# Side-chain swaps in a nanobody against TorS

The target is the TMAO reductase system sensor TorS from Cognatishimia, possibly a single domain of it.

Target sequence: MLDHQKINQLRNDLGAEGFAEIVDIFYEEVEEVFGRIQNDGASGTDMHFLKGSGANVGFAAFSKTCQIAEHSLNEGAQADLDAVRSSFYQSKQAFVAEFLEDQS

Starting nanobody, numbered sequentially along the chain: EVQLVESGGGLVQPGGSLRLSCTTSTSVSKLLAAGWYRQAPGKQRELVASIRRRGRINYADSMKGRFTISRDNARNTVFLEMNNLTTEDTAVYYCNAEEFSAYSGTPEYWGQGTQVTVSS

Modelled complex:
Amino acid sequence: MLDHQKINQLRNDLGAEGFAEIVDIFYEEVEEVFGRIQNDGASGTDMHFLKGSGANVGFAAFSKTCQIAEHSLNEGAQADLDAVRSSFYQSKQAFVAEFLEDQS
Amino acid sequence: EVQLVESGGGLVQPGGSLRLSCTTSTSVSKLLAAGWYRQAPGKQRELVASIRRRGRINYADSMKGRFTISRDNARNTVFLEMNNLTTEDTAVYYCNAEEFSAYSGTPEYWGQGTQVTVSS
Repeated sequence: MLDHQKINQLRNDLGAEGFAEIVDIFYEEVEEVFGRIQNDGASGTDMHFLKGSGANVGFAAFSKTCQIAEHSLNEGAQADLDAVRSSFYQSKQAFVAEFLEDQS
Repeated sequence: EVQLVESGGGLVQPGGSLRLSCTTSTSVSKLLAAGWYRQAPGKQRELVASIRRRGRINYADSMKGRFTISRDNARNTVFLEMNNLTTEDTAVYYCNAEEFSAYSGTPEYWGQGTQVTVSS
């Protein structure tokens, strides 16, 4: 679900407050894309952005789901956007349980 | 990608005041951090003041009580109010911003600097 090595490296590099701030921004970036694609539909570029963003913060399962959606859209097929959203929120829930509750 | 434009520098007498402004090309509230650094001739660049996304403010100890950092999100501007200036405050003052995008990482941006000269 999560890339623990990546997440721990980011926390060590940024400190707890800095890490929390980048996670806030990541959530806002994803929600902005979700809001836009709900109204206008998704593109391969949208999925590429979400894939890269997820990988960089250690949301590995979300990034993989976005990669699958990106591939489908680039071939002219429909993407499973419910899977993309579901993977994000499942990853967010896992992140809270594994990293935020233990850090309080 | 984020452009920073400083203004408000100049010549001022000891004991005087200046207000520096830094206008950003993106919303200040979307930056991870913004702040001011300075570099005097022959010295290393040093932090003056910073303000983080969640509002935490840091001042270098020597500026505490004389300098005030603030931001105006509606104008995309970060300010540095400098009071009771001395010749030791003479330096080029640089605006700094730290953007974060999960897609592209944590780019850091610098303005070109504005000269502050404190001289009688």

All structures and binding effects here are computed, and would need experiments to confirm them.

## Round 1: R54V

R54V makes a poorer predicted binder. In CDR2, R54 lies against the target's E21, forms a backbone hydrogen bond with it and makes a salt bridge to D24. With valine, no reliable binding pose emerges, perhaps because a short, uncharged side chain cannot serve this acidic patch. The starting nanobody remains the working design.

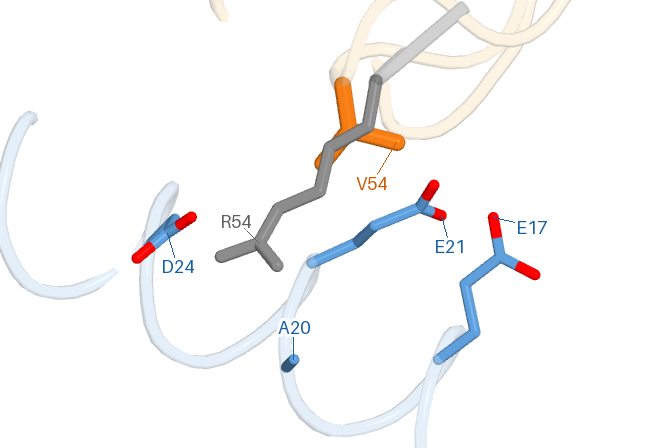
R54V, with the old side chain in gray, the new one in orange and target residues E17, A20, E21 and D24 in blue. These views use one predicted model apiece and draw its polar contacts as dashes; the discussion ignores those that don't recur across predictions.

## Round 2: A33I + R53K

With A33I + R53K, the modelled interface improves. CDR1 position 33 makes no lasting target contact either way. In CDR2, lysine gives up R53's salt bridge to the target's D24, keeps the E28 bridge and I25 contact, and adds packing against E21. The binder's R52 gains a bridge to E17, while its Y103 loses a backbone hydrogen bond to N56. Neither swap can be credited alone, and both enter the working design.

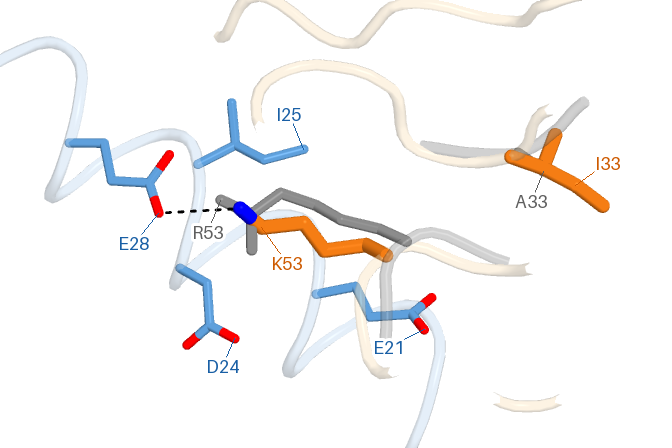
A33I + R53K, with target residues E21, D24, I25 and E28.

## Round 3: L32D + R52T

Predicted binding is weaker after L32D + R52T. CDR1's L32 rests against the target's E21, whereas aspartate puts a negative charge near E29. In CDR2, threonine trades R52's salt bridges to E17 and E21 for a hydrogen bond to E21, touching G18 as well. The nanobody shifts, picking up target residues D13 and L14 but losing the bridges from its K30 to E32 and its K53 to E28. Both swaps make it more negative, which probably suits this acidic surface badly.

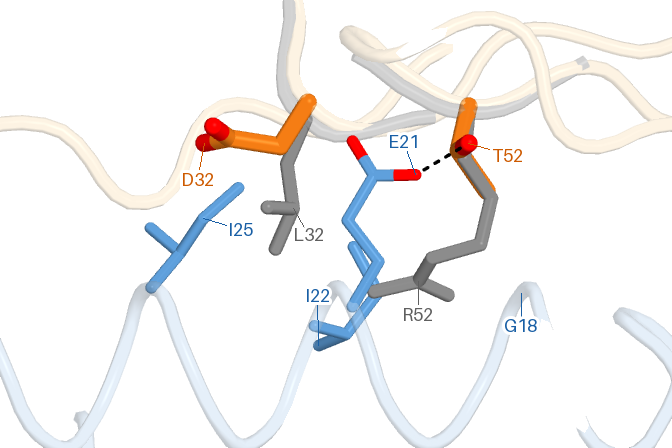
L32D + R52T, with the old binder laid onto the new pose and target residues G18, E21, I22 and I25.

## Round 4: R56D

R56D yields a far poorer predicted binder. This CDR2 arginine leans on the target's E17 and forms a salt bridge with it. The aspartate variant has no dependable pose, plausibly because attraction has become repulsion.

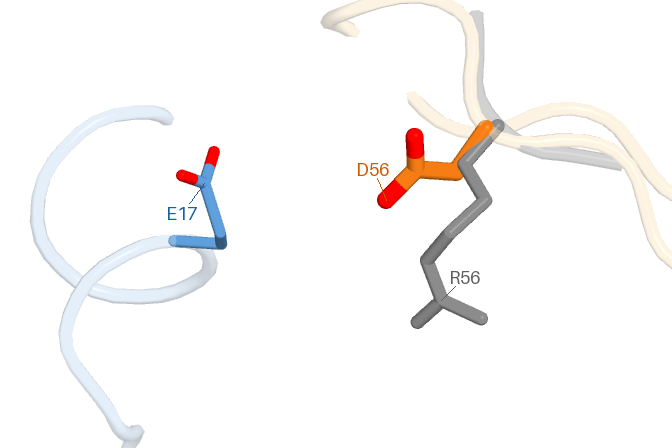
R56D, with target residue E17.

## Round 5: R54L

The modelled interface deteriorates with R54L. Leucine preserves the packing and backbone hydrogen bond with the target's E21, but loses the A20 contact and D24 salt bridge. Hydrophobic bulk apparently cannot replace arginine's reach and charge.

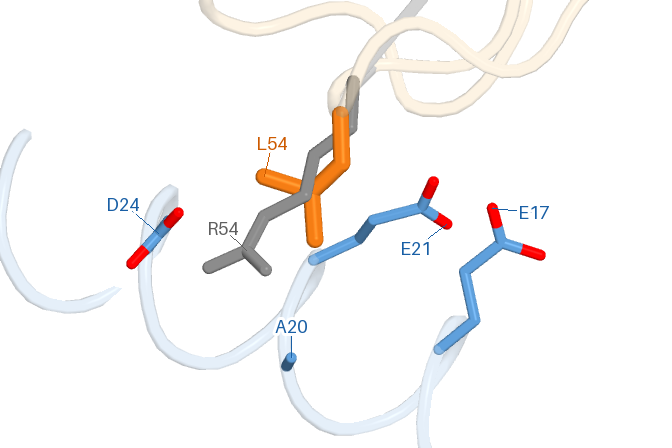
R54L, with target residues E17, A20, E21 and D24.

## Round 6: Y103S

Y103S leaves predicted binding about the same. CDR3's Y103 hydrogen-bonds to the target's H48 and lies against H48, F49 and G52, while serine holds no lasting contact. The binder's S101 and A102 also lose their hydrogen bonds to E29, and A102 leaves F26. The contacts do not explain why these losses cost so little. The working design keeps tyrosine.

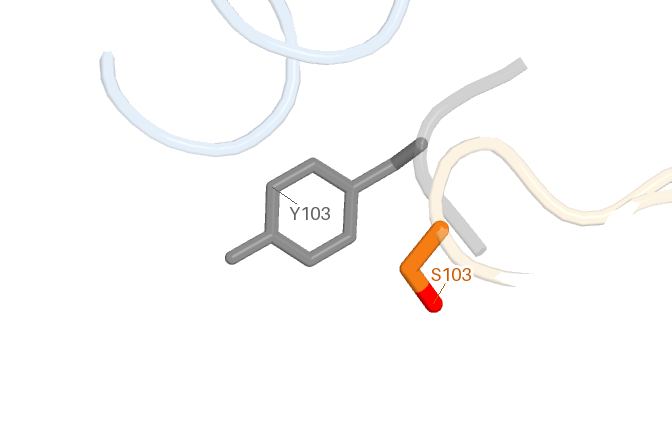
Y103S, with the old binder laid onto the new pose and no target residue close enough to draw.

## Round 7: K30R + R54K

K30R + R54K gives weaker predicted binding. CDR1 position 30 keeps its salt bridge to the target's E32, and K54 reproduces arginine's contacts with A20, E21 and D24. The binder's Y103 even regains its backbone hydrogen bond to N56. The contacts offer no reason for the decline, and this round cannot separate the swaps.

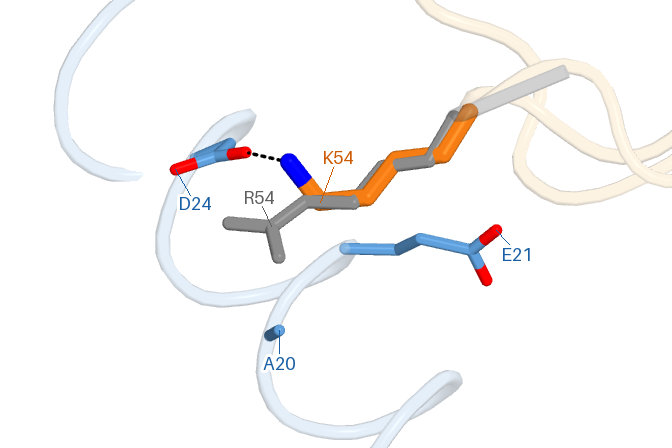
R54K, with target residues A20, E21 and D24.

## Round 8: F100H

F100H produces a better predicted binder. In CDR3, histidine sits against the target's I22 and I25 just as phenylalanine does, and the binder's Y103 recovers its backbone hydrogen bond to N56. A smaller, more polar ring may fit better on a hydrophobic patch bordered by acids. H100 joins the working design.

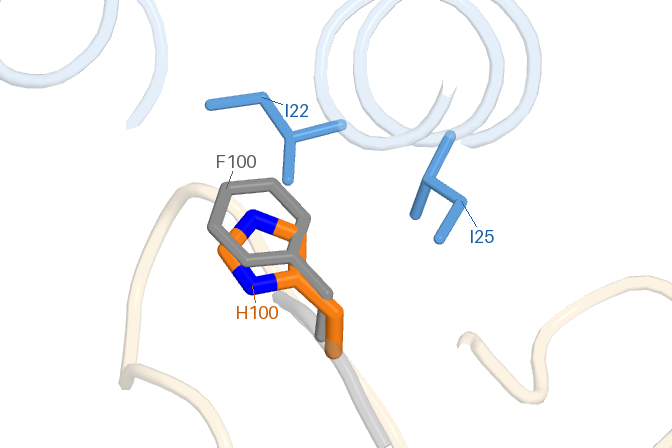
F100H, with target residues I22 and I25.

## Round 9: R52H + Y103W

Under R52H + Y103W, the modelled interface deteriorates sharply. No credible pose is found, so new contacts cannot be read. Histidine, shorter and mostly neutral, is unlikely to keep R52's salt bridges to the target's E17 and E21. Tryptophan may also crowd the target's H48, F49 and G52. Either swap could be responsible.

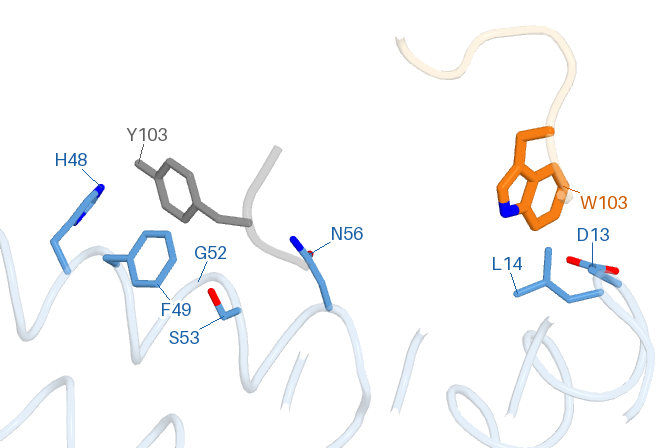
Y103W, with the variant laid onto the earlier design's pose and target residues D13, L14, H48, F49, G52, S53 and N56.

## Round 10: P107T

Predicted binding is stronger with P107T. Neither residue at this CDR3 position makes lasting contact with the target, so contacts do not explain the gain. Removing proline's backbone constraint might let the loop settle more comfortably. T107 is carried into the working design.

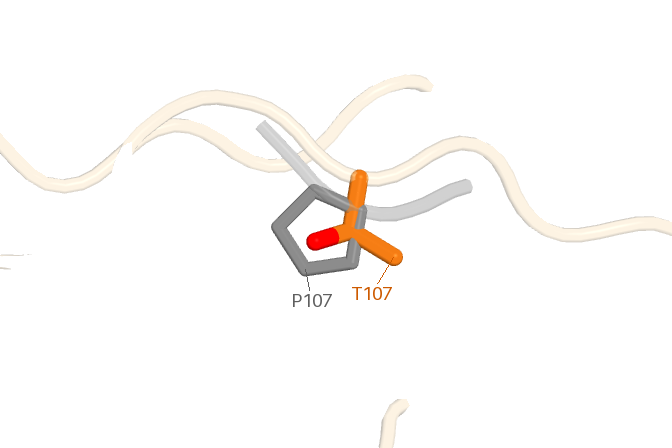
P107T, with no target residue close enough to draw.

## Round 11: S101A

S101A makes predicted binding much weaker. Alanine lacks the hydroxyl with which CDR3's S101 hydrogen-bonds to the target's E29, and the variant finds no reliable pose. That bond disappears at little cost in round 6, however, so serine may also help shape the loop.

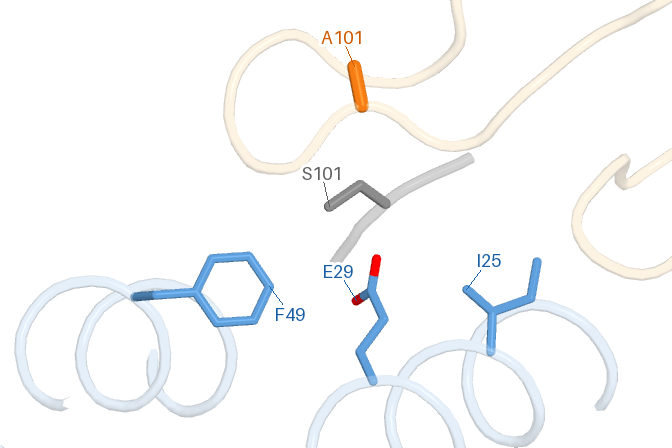
S101A, with the variant laid onto the earlier design's pose and target residues I25, E29 and F49.

## Round 12: R54K

On its own, R54K is a poorer predicted binder. Lysine again keeps the contacts with the target's A20, E21 and D24, though the binder's neighbouring K53 stops touching D24. Positive charge alone seems insufficient, and arginine's broad guanidinium group may engage the acid better. This swap could also account for round 7.

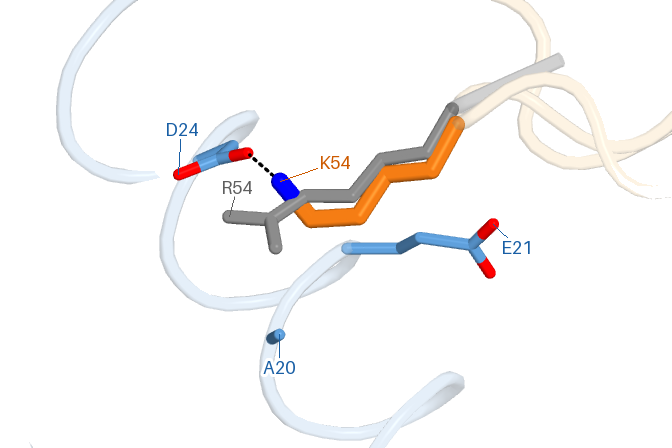
R54K, with target residues A20, E21 and D24.

## Round 13: A102I

The modelled interface deteriorates greatly with A102I. CDR3's A102 nestles against the target's F26 and S53, with backbone hydrogen bonds to E29 and N56. Isoleucine additionally reaches I22 and V57 but loses the E29 bond, while the binder's Y103 loses its H48 packing and N56 bond. The extra bulk probably pushes the loop out of position, so touching more residues brings no benefit.

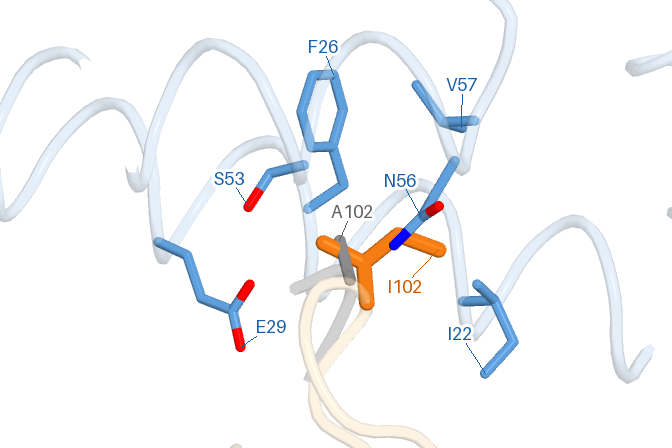
A102I, with target residues I22, F26, E29, S53, N56 and V57.

## Round 14: S101T + A102V

S101T + A102V results in a much poorer predicted binder. Threonine only grazes the target's E29, where serine makes a hydrogen bond. Valine retains alanine's contacts and adds the target's V57. Both new side chains branch close to the backbone and may crowd this stretch of loop, though their separate effects are unknown.

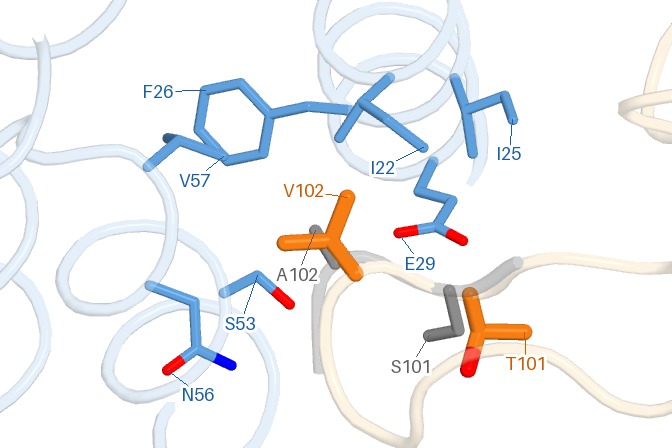
S101T + A102V, with target residues I22, I25, F26, E29, S53, N56 and V57.

## Round 15: R54V + S101E

Predicted binding is far weaker for R54V + S101E, and no trustworthy pose emerges. Valine, already unfavourable in round 1, cannot bridge to the target's D24. Glutamate replaces serine's hydrogen-bond donor with a charge likely to repel the target's E29, although its own share is not isolated.

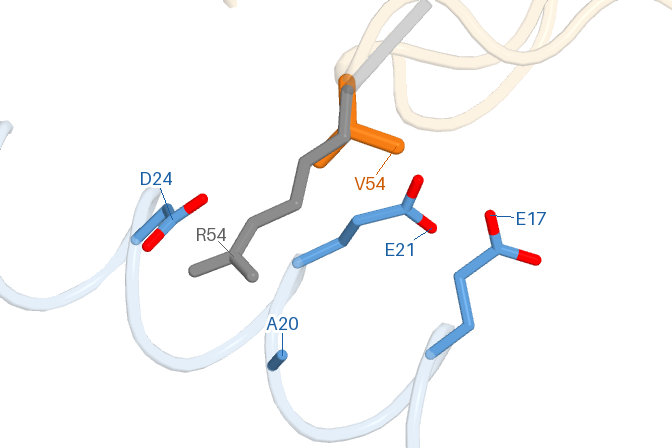
R54V, with the variant laid onto the earlier design's pose and target residues E17, A20, E21 and D24.

## Round 16: L32V + Y103M

After L32V + Y103M, the modelled interface deteriorates. L32 fits against the target's E21, I22 and I25, which the shorter valine only brushes. Methionine keeps tyrosine's contacts with F49, G52 and N56 but loses H48. The binder's R54 also loses its hold on E21. Since position 103 tolerates serine, valine is the likelier cause, but neither swap is tested alone.

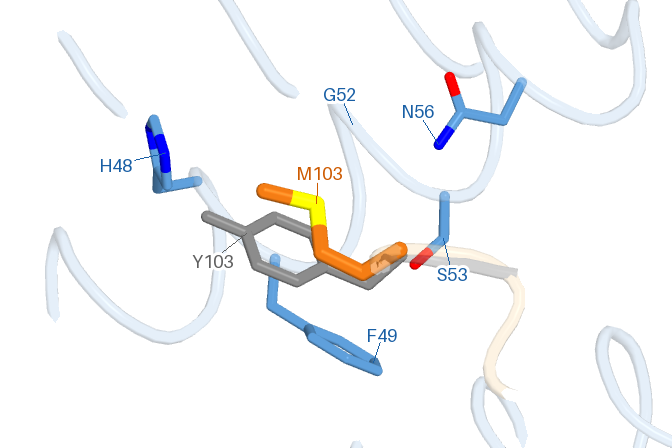
Y103M, with target residues H48, F49, G52, S53 and N56.

## The final design

The best design is the one from round 10, carrying A33I + R53K + F100H + P107T. It is a far better predicted binder than the start, with a confidently modelled interface.

Final sequence: EVQLVESGGGLVQPGGSLRLSCTTSTSVSKLLIAGWYRQAPGKQRELVASIRKRGRINYADSMKGRFTISRDNARNTVFLEMNNLTTEDTAVYYCNAEEHSAYSGTTEYWGQGTQVTVSS

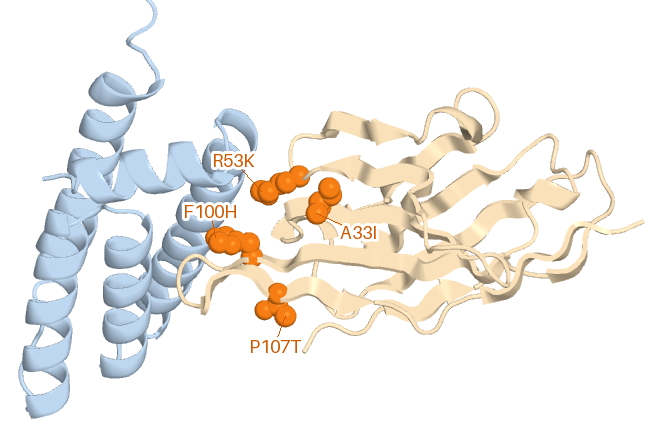
The final complex, with the target in pale blue, the binder in pale orange and side chains that differ from the start as orange spheres.

## What TorS wants from a binder

The predictions favor long, positive side chains facing the target's acidic helical surface. The binder's R52 pairs with E17 and E21, K53 with E28, R54 with D24, R56 with E17 and K30 with E32. Position 54 prefers arginine even over lysine.

Against the target's I22 and I25, the predictions favor leucine at binder position 32 and histidine at 100. CDR3 fares best with small residues next: S101 bonding to the target's E29, and A102 fitting against F26 and S53. The binder's Y103 covers H48, F49 and G52, yet serine does about as well there. Threonine is preferred to proline at 107, despite making no lasting target contact.

The modelled results argue against adding acids opposite the target's own, removing the positive charges of CDR2, changing S101 or enlarging A102.